The target is Transcription regulator PadR N-terminal domain-containing protein, from Bacilli.

Target sequence: MTGKIDSQLLKGVLTGCILQLLTQEELYGYTLSERLADNGFSEISNGTIYPLLLSMEKKGWITGQMRESESGPKRKYYSVTPDGQAELLHFKNQWQLLKQNVNQVMRGAEDE

Starting nanobody, numbered sequentially along the chain: EVQLVESGGGLVQAGGSLRLSCVASGITIGDDIMAWYRQPPGNERDWVATILETLTLSADSVKGRFTVSRDNAKNTLYLQMNSLEPEDTATYYCWDRKEKIWGQGTLVTVSS

Predicted starting complex, target first:
């Protein structure tokens, strides 16, 4: 399928995207996959999302709590810690720099 | 000893302005990621804004009204609060990511 992002490019940006989504709403892994898909990140599997969430929790950026659901088993909901809010700002800064630099290179020869 | 000390809180009428200060000692805050949080009476501590150098990220509830800034020469973080509302009543805390420390807080009371 065209438009699939190579895993090497995707690595490192998913963490920032997950942090942004979790600042808006406490979510568990399945709903995170849905929110990412809603934003155009098709085909990101639970096999990718769950290890990433565990890594982020181990780094102290998010914290999980088991909660009762209205109609189902308890699920681990995640929320962002102060460290995670700081990491999100760091990601936004890094993304803006990278985006600007890449765009400069892609345009540079025609703007001479 | 590393310390953060907030000041500038007080009683203000709705629509008014205050500027809070957070003076750091025992560390240089230069490129630290730092944040403001607030705790309304009887509630949990809520994120307000985060700064990395000159880049900022703010909670939606304060966007456009509150501005976080930093003066590295004075080793001080600021929060300029404009168009204050009774819902902004809280104890305001600064936080430093590198040292993972909080200040003691400064009380802001907005009267209707």
């Amino acid at each position: 399928m065209t438009g699939k992002i190579d895993s090497q490019l995707l690595k490192g940006v998913l963490t920032g995207c997950i942090l942004q989504l979790l600042t808006q709403e406490e979510l568990y892994g399945y709903t995170l996959s849905e929110r990412l898909a809603d934003n155009g990140f098709s085909e990101i599997s639970n096999g990718t999302i769950y290890p990433l969430l565990l890594s982020m929790e181990k780094k102290g950026w998010i914290t999980g709590q088991m909660r009762e659901s209205e109609s189902g088993p308890k699920r681990k909901y995640y929320s962002v810690t102060p460290d995670g809010q700081a990491e999100l700002l760091h990601f936004k800064n890094q993304w803006q720099l990278l985006k600007q630099n890449v765009n400069q290179v892609m345009r540079g020869a025609e703007d001479e | 000893e590393v310390q953060l000390v907030e000041s500038g809180g007080g009683l203000v009428q709705a629509g008014g302005s205050l500027r809070l200060s957070c003076v750091a000692s025992g560390i240089t805050i230069g490129d630290d990621i730092m944040a403001w949080y607030r705790q309304p009476p009887g509630n949990e501590r809520d994120w307000v804004a985060t700064i990395l150098e000159t880049l900022t990220l703010s909670a939606d509830s304060v966007k456009g009204r509150f501005t976080v800034s930093r003066d590295n020469a004075k080793n001080t973080l600021y929060l300029q609060m404009n168009s204050l509302e009774p819902e902004d009543t809280a104890t305001y805390y600064c936080w430093d990511r590198k040292e993972k420390i909080w200040g003691q807080g400064t009380l802001v009371t907005v009267s209707s």

Every structure and outcome here comes from computation, and no affinity has been measured.

## Mutant 1: R97F

The binder's R97, in CDR3, forms salt bridges with target D83 and E87 and lies against both, as well as A86. Is the R97F mutant predicted to be a worse binder than the reference, the best design so far?

Yes, it is predicted to bind worse, so the starting design remains the reference. No reliable bound arrangement emerges, probably because phenylalanine cannot pair with the two acids.

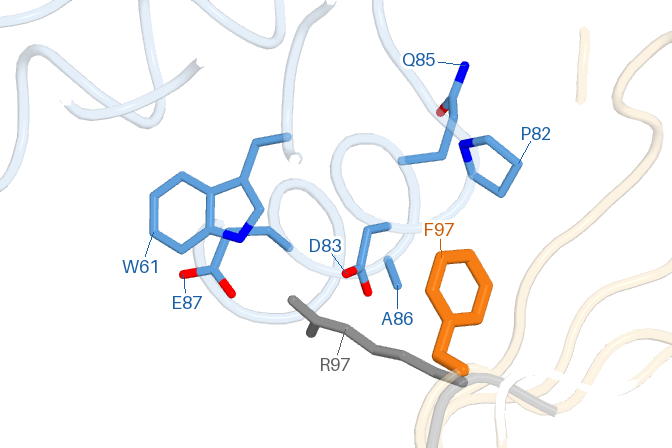
R97F overlaid on the earlier pose near target D83, A86 and E87, with the old side chain gray, the new one orange and target residues blue. Only one of the repeated predictions is pictured each time, with dashes for its possible hydrogen bonds; the description keeps to bonds found in a majority of the models.

## Mutant 2: I33V

In CDR1, the binder's I33 rests on target A86. Is the I33V mutant expected to bind more tightly than the reference?

No, predicted binding is essentially unchanged, and I33 stays. Valine still reaches A86, so isoleucine's extra carbon seems dispensable.

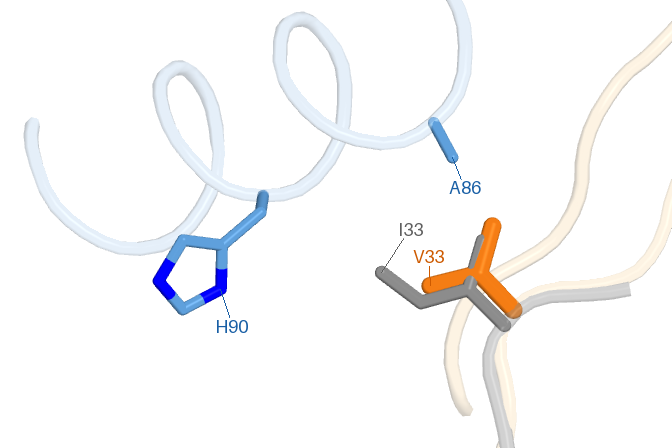
I33V beside target A86 and H90.

## Mutant 3: I51P

The binder's I51, in CDR2, only grazes target L89. Does I51P weaken or strengthen the predicted association?

It weakens it, and the swap is dropped. The complex can no longer be modelled with confidence. With so little contact to lose, the likelier cause is proline distorting the backbone that positions neighboring binder residues.

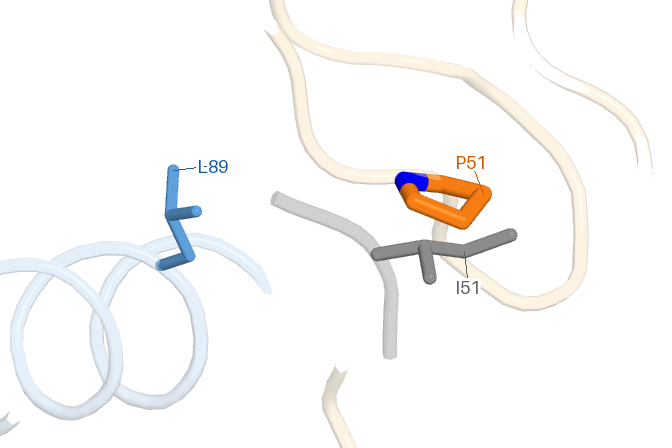
I51P beside target L89.

## Mutant 4: E53N

E53, in the binder's CDR2, has no lasting contact with the target. Does E53N make for a better or a worse binder in the predictions?

A better one, and this mutant becomes the reference. N53 has no lasting contact either, so contacts do not explain the gain. Removing a negative charge may help, given the acidic residues at the target site.

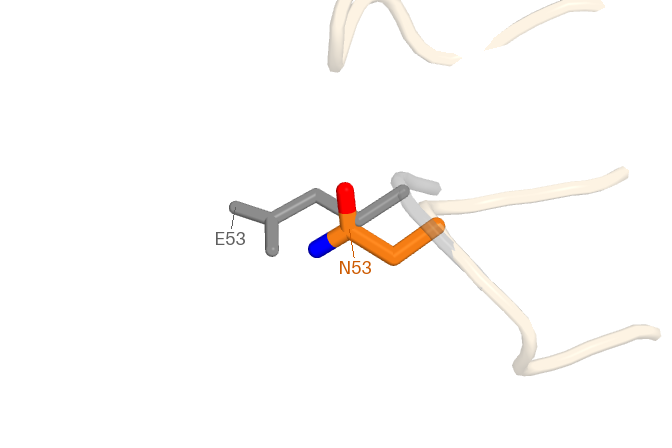
E53N, with no target residue close enough to draw.

## Mutant 5: I33W

The binder's I33 sits against target A86. Is I33W predicted to impair binding?

Yes, severely, and the reference stands. The mutant has no dependable pose. Tryptophan is probably too bulky for a space that isoleucine and valine both fit.

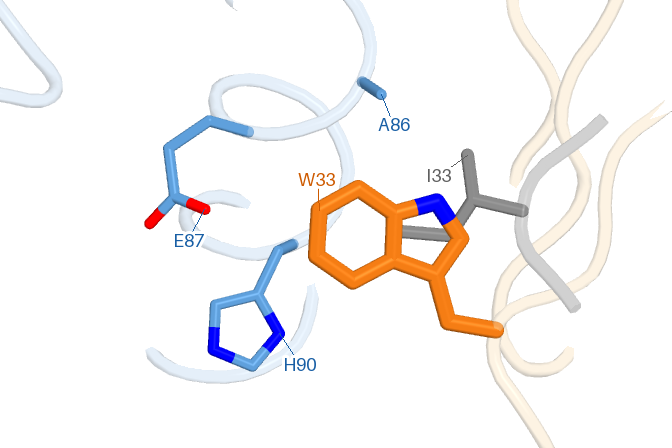
I33W near target A86, E87 and H90.

## Mutant 6: L52I

In CDR2, the binder's L52 lies against target L89 and N93. Is the binder expected to be worse after L52I?

Yes, far worse in the predictions, so L52 stays. No convincing complex forms. Isoleucine is as large and as hydrophobic as leucine but branches nearer the backbone, which suggests that exact shape matters here.

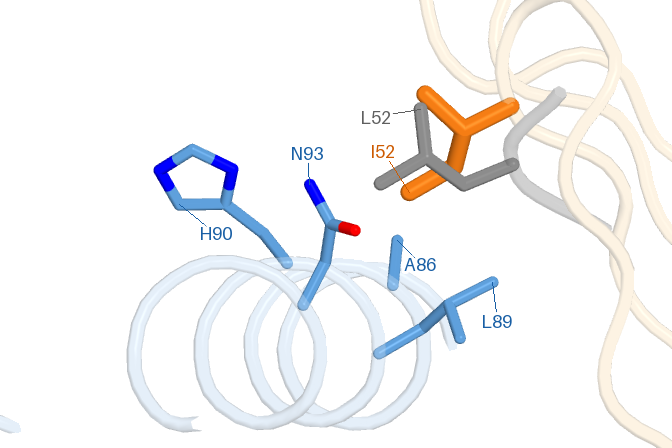
L52I near target A86, L89, H90 and N93.

## Mutant 7: L57M

The binder's L57, also in CDR2, touches target L88 and K92. Is the L57M mutant predicted to bind more tightly than the reference?

Yes, it is, and L57M is carried forward with E53N. M57 keeps both contacts and adds target L89. Its longer, flexible side chain probably settles more fully against the hydrophobic pair of leucines.

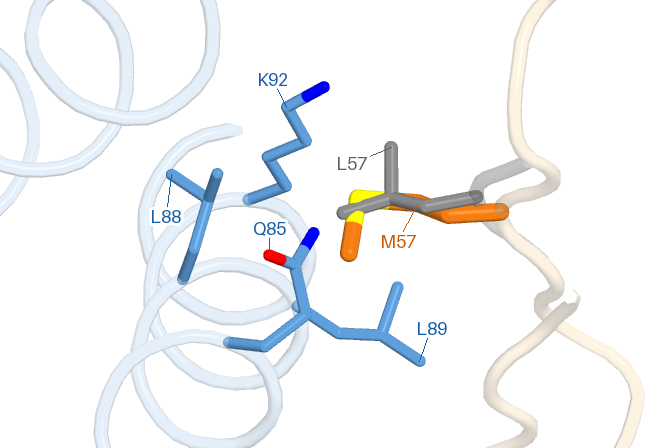
L57M near target Q85, L88, L89 and K92.

## Mutant 8: T54E

T54, in the binder's CDR2, makes no consistent contact with the target. Does T54E weaken or strengthen the modelled association?

It does neither, and T54 is retained. E54 also stays clear of the target, which is probably why the added charge is tolerated.

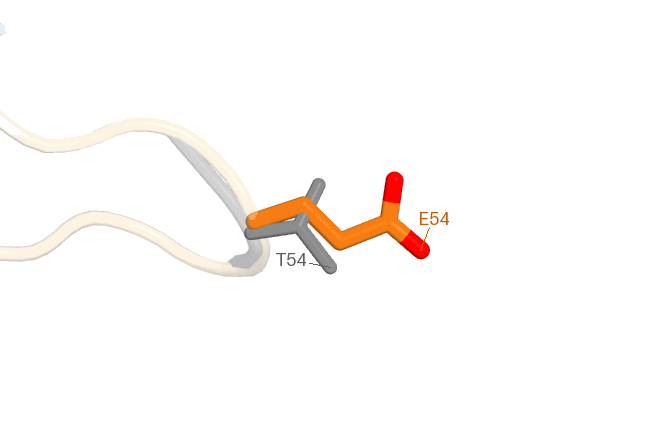
T54E, with no target residue within drawing range.

## Mutant 9: W95F

In CDR3, the binder's W95 covers target P82, D83 and A86. Would you expect a better or a worse binder from W95F?

A much worse one is predicted, and the swap is discarded. F95 makes no stable contact. Binder R97 loses target E87, salt bridge included, while binder M57 trades target K92 for Q85. The smaller ring apparently cannot span the gap, and the rest of the interface shifts.

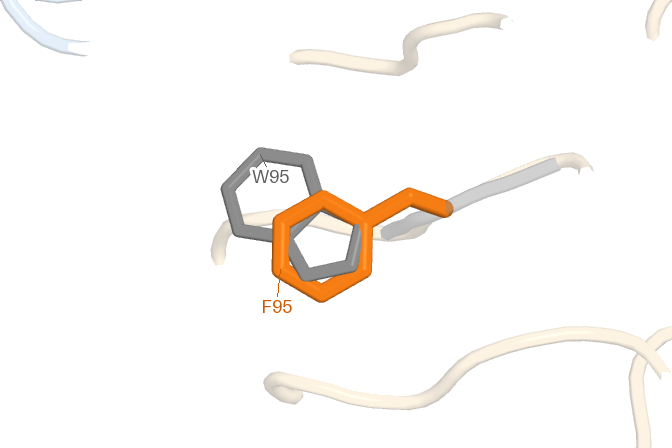
W95F, with the old binder overlaid on the new pose and no target residue near enough to draw.

## Mutant 10: T50S

The binder's T50, in CDR2, presses on target L89. Does T50S impair predicted binding?

No, it improves it, and T50S joins the reference. S50 only brushes target Q85 and L89, but binder L55 gains a contact with target K92. Losing the methyl group may let the loop settle more comfortably.

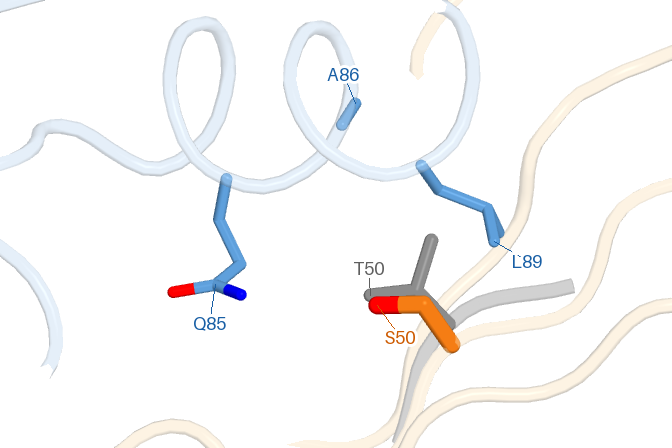
T50S near target Q85, A86 and L89.

## Mutant 11: I33N

The binder's I33 now touches target H90 as well as A86. Is the I33N mutant predicted to be a worse binder than the reference?

No, it is expected to bind about the same, and I33 stays. N33 rests on A86 and hydrogen-bonds to its backbone, while binder L52 picks up the H90 contact. A compact polar residue can evidently stand in for a hydrophobic one here.

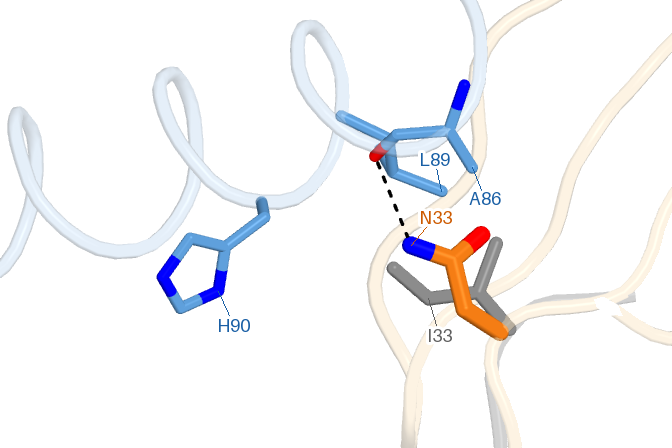
I33N near target A86, L89 and H90.

## Mutant 12: G30D

G30, in the binder's CDR1, has no regular contact with the target. Is the G30D mutant expected to bind more tightly than the reference?

Yes, predicted binding is tighter, and G30D is kept. D30 does not engage the target either. Elsewhere, binder R97 gains a hydrogen bond to the backbone of target D83, and binder K100 exchanges its salt bridge with D83 for simple packing. The benefit seems indirect, perhaps from a stiffer CDR1 once glycine is gone.

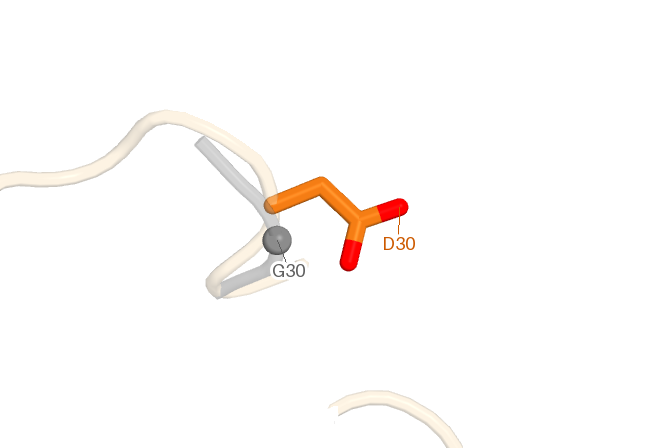
G30D, with no target residue close enough to show.

## Mutant 13: I33R

The binder's I33 lies against target A86 and H90. Does I33R weaken or strengthen the computed association?

It weakens it greatly, leaving the reference as it is. No trustworthy pose is found. Although the target has acids nearby, arginine is probably too long for this spot, and its charge would be costly to bury.

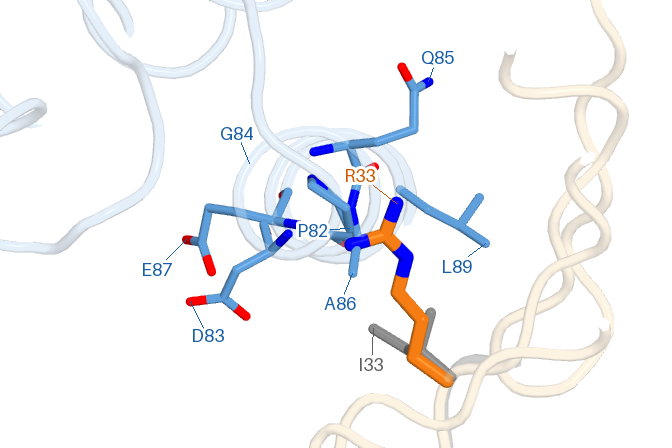
I33R overlaid on the earlier pose, near target P82, D83, Q85, A86, E87 and L89.

## Mutant 14: L52P

The binder's L52 contacts target L89 and N93. Does L52P give a better or a worse predicted binder?

A far worse one, so leucine stays. The mutant cannot be placed confidently on the target. Proline lacks leucine's reach and constrains the backbone, probably spoiling both the packing and the loop's shape.

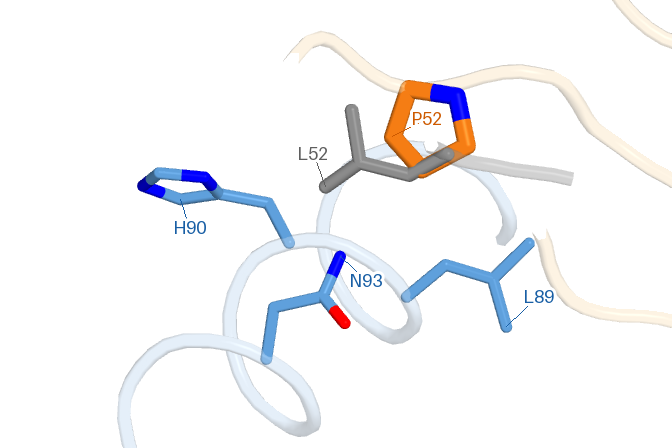
L52P near target L89, H90 and N93.

## Mutant 15: R97E

The binder's R97 forms salt bridges with target D83 and E87, hydrogen-bonds to the D83 backbone, and leans on A86 and E87. Is R97E expected to impair binding?

Yes, drastically, and the swap is rejected. The prediction yields no reliable complex. Glutamate would face two like charges, and that repulsion may explain why the drop is larger than with neutral phenylalanine.

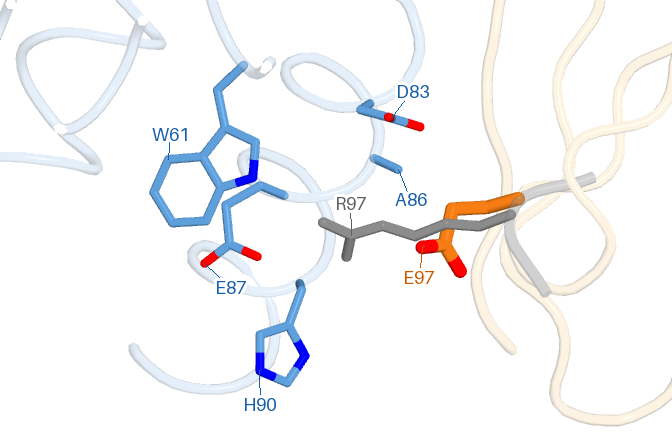
R97E near target W61, D83, A86, E87 and H90.

## Mutant 16: L52R

The binder's L52 sits on target L89 and N93. Is the binder predicted to be worse after L52R?

Yes, it is expected to bind worse, and the reference holds. R52 hydrogen-bonds to target H90 but gives up leucine's packing, and binder R97 loses its hydrogen bond to the target D83 backbone. One polar contact apparently cannot replace a well-fitted leucine.

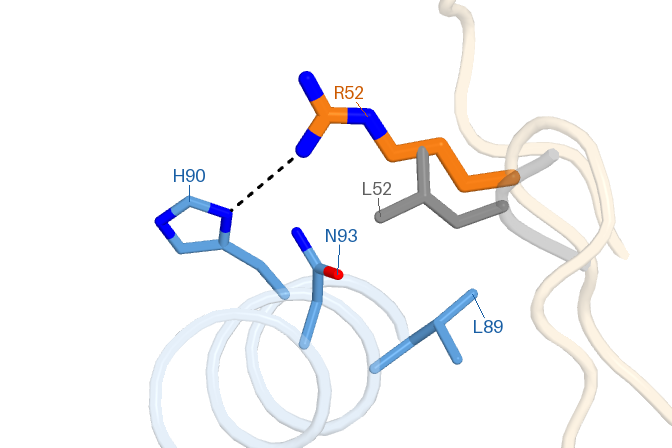
L52R near target L89, H90 and N93.

## Mutant 17: I33Y

The binder's I33 meets target A86 and H90. Is the I33Y mutant predicted to bind more tightly than the reference?

No, predicted binding is weaker, and I33 remains. Y33 touches target Q85, A86 and L89. Binder L52 trades target N93 for H90, binder L55 loses target L89 and K92, and binder K100 regains its salt bridge with target D83. The ring seems to make room by pushing CDR2 aside.

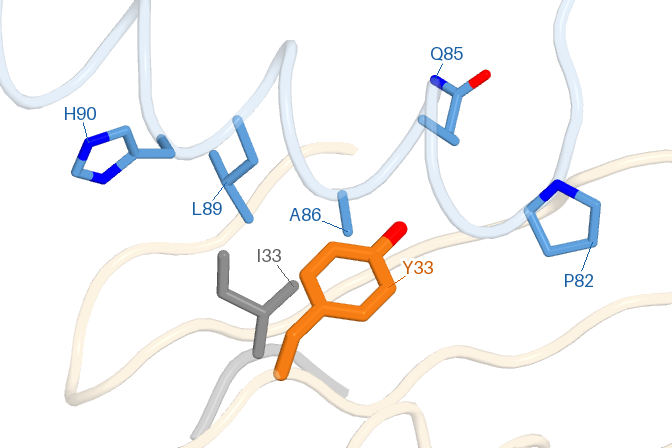
I33Y near target P82, Q85, A86, L89 and H90.

## Mutant 18: S50N

The binder's S50 lightly touches target Q85 and L89. Does S50N weaken or strengthen the predicted association?

It does neither, so S50 stays. N50 lies against L89 and hydrogen-bonds to the Q85 backbone, which may offset its added bulk. Like serine, it lacks threonine's branch next to the backbone, which may matter more than size.

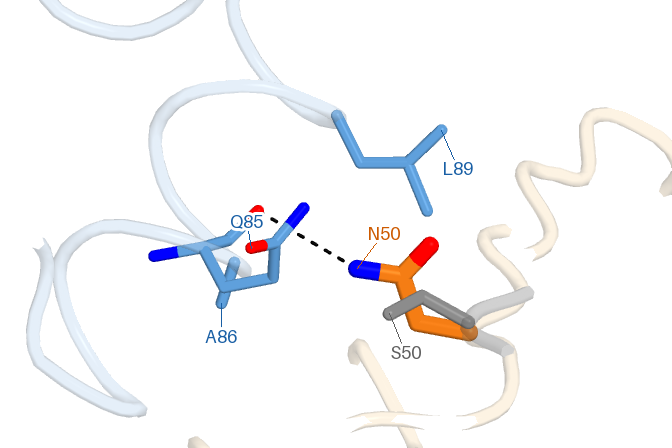
S50N near target Q85, A86 and L89.

## Mutant 19: L55D

In CDR2, the binder's L55 rests on target L89, K92 and N93. Does L55D turn this into a better or a worse binder?

Neither: predicted binding stays comparable, and L55 is kept. D55 loses the packing but hydrogen-bonds to target N93. That bond, and perhaps the nearby positive charge of target K92, may make up the difference.

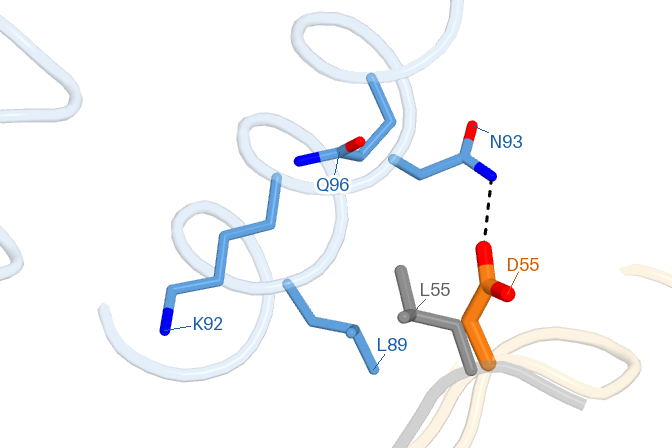
L55D near target L89, K92, N93 and Q96.

## The resulting design

The best design carries G30D/T50S/E53N/L57M. It has a confidently modelled interface and is predicted to bind far better than the starting nanobody.

Final sequence: EVQLVESGGGLVQAGGSLRLSCVASGITIDDDIMAWYRQPPGNERDWVASILNTLTMSADSVKGRFTVSRDNAKNTLYLQMNSLEPEDTATYYCWDRKEKIWGQGTLVTVSS

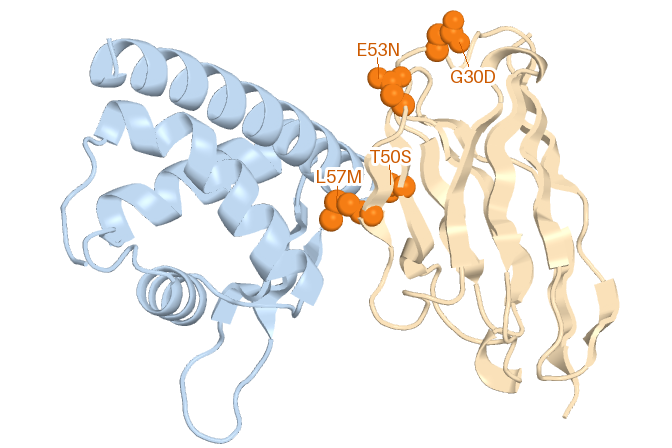
The whole final complex, with the target pale blue, the binder pale orange and the side chains that differ from the start as orange spheres.

## What this target wants

The predictions favor a binder that matches both the charge and the shape of the target's helical surface from P82 to N93. The binder's R97 supplies a positive charge for target D83 and E87, W95 a large ring over P82, D83 and A86, and L52 a close fit to L89 and N93. Methionine is preferred to leucine at binder position 57, against target L88, L89 and K92. In the framework, binder Y37 and W102 rest on target P82, and binder W47 on Q85, though none of the three was varied.

Binder position 33 suits a compact side chain (isoleucine, valine or asparagine), position 50 suits serine or asparagine, and position 55 accepts leucine or aspartate. Away from direct contact, the predictions favor D30 and N53 and tolerate glutamate at 54.

They disfavor long or bulky residues at binder position 33, proline at 51, every replacement tried at 52, a smaller ring at 95, and loss or reversal of the positive charge at 97.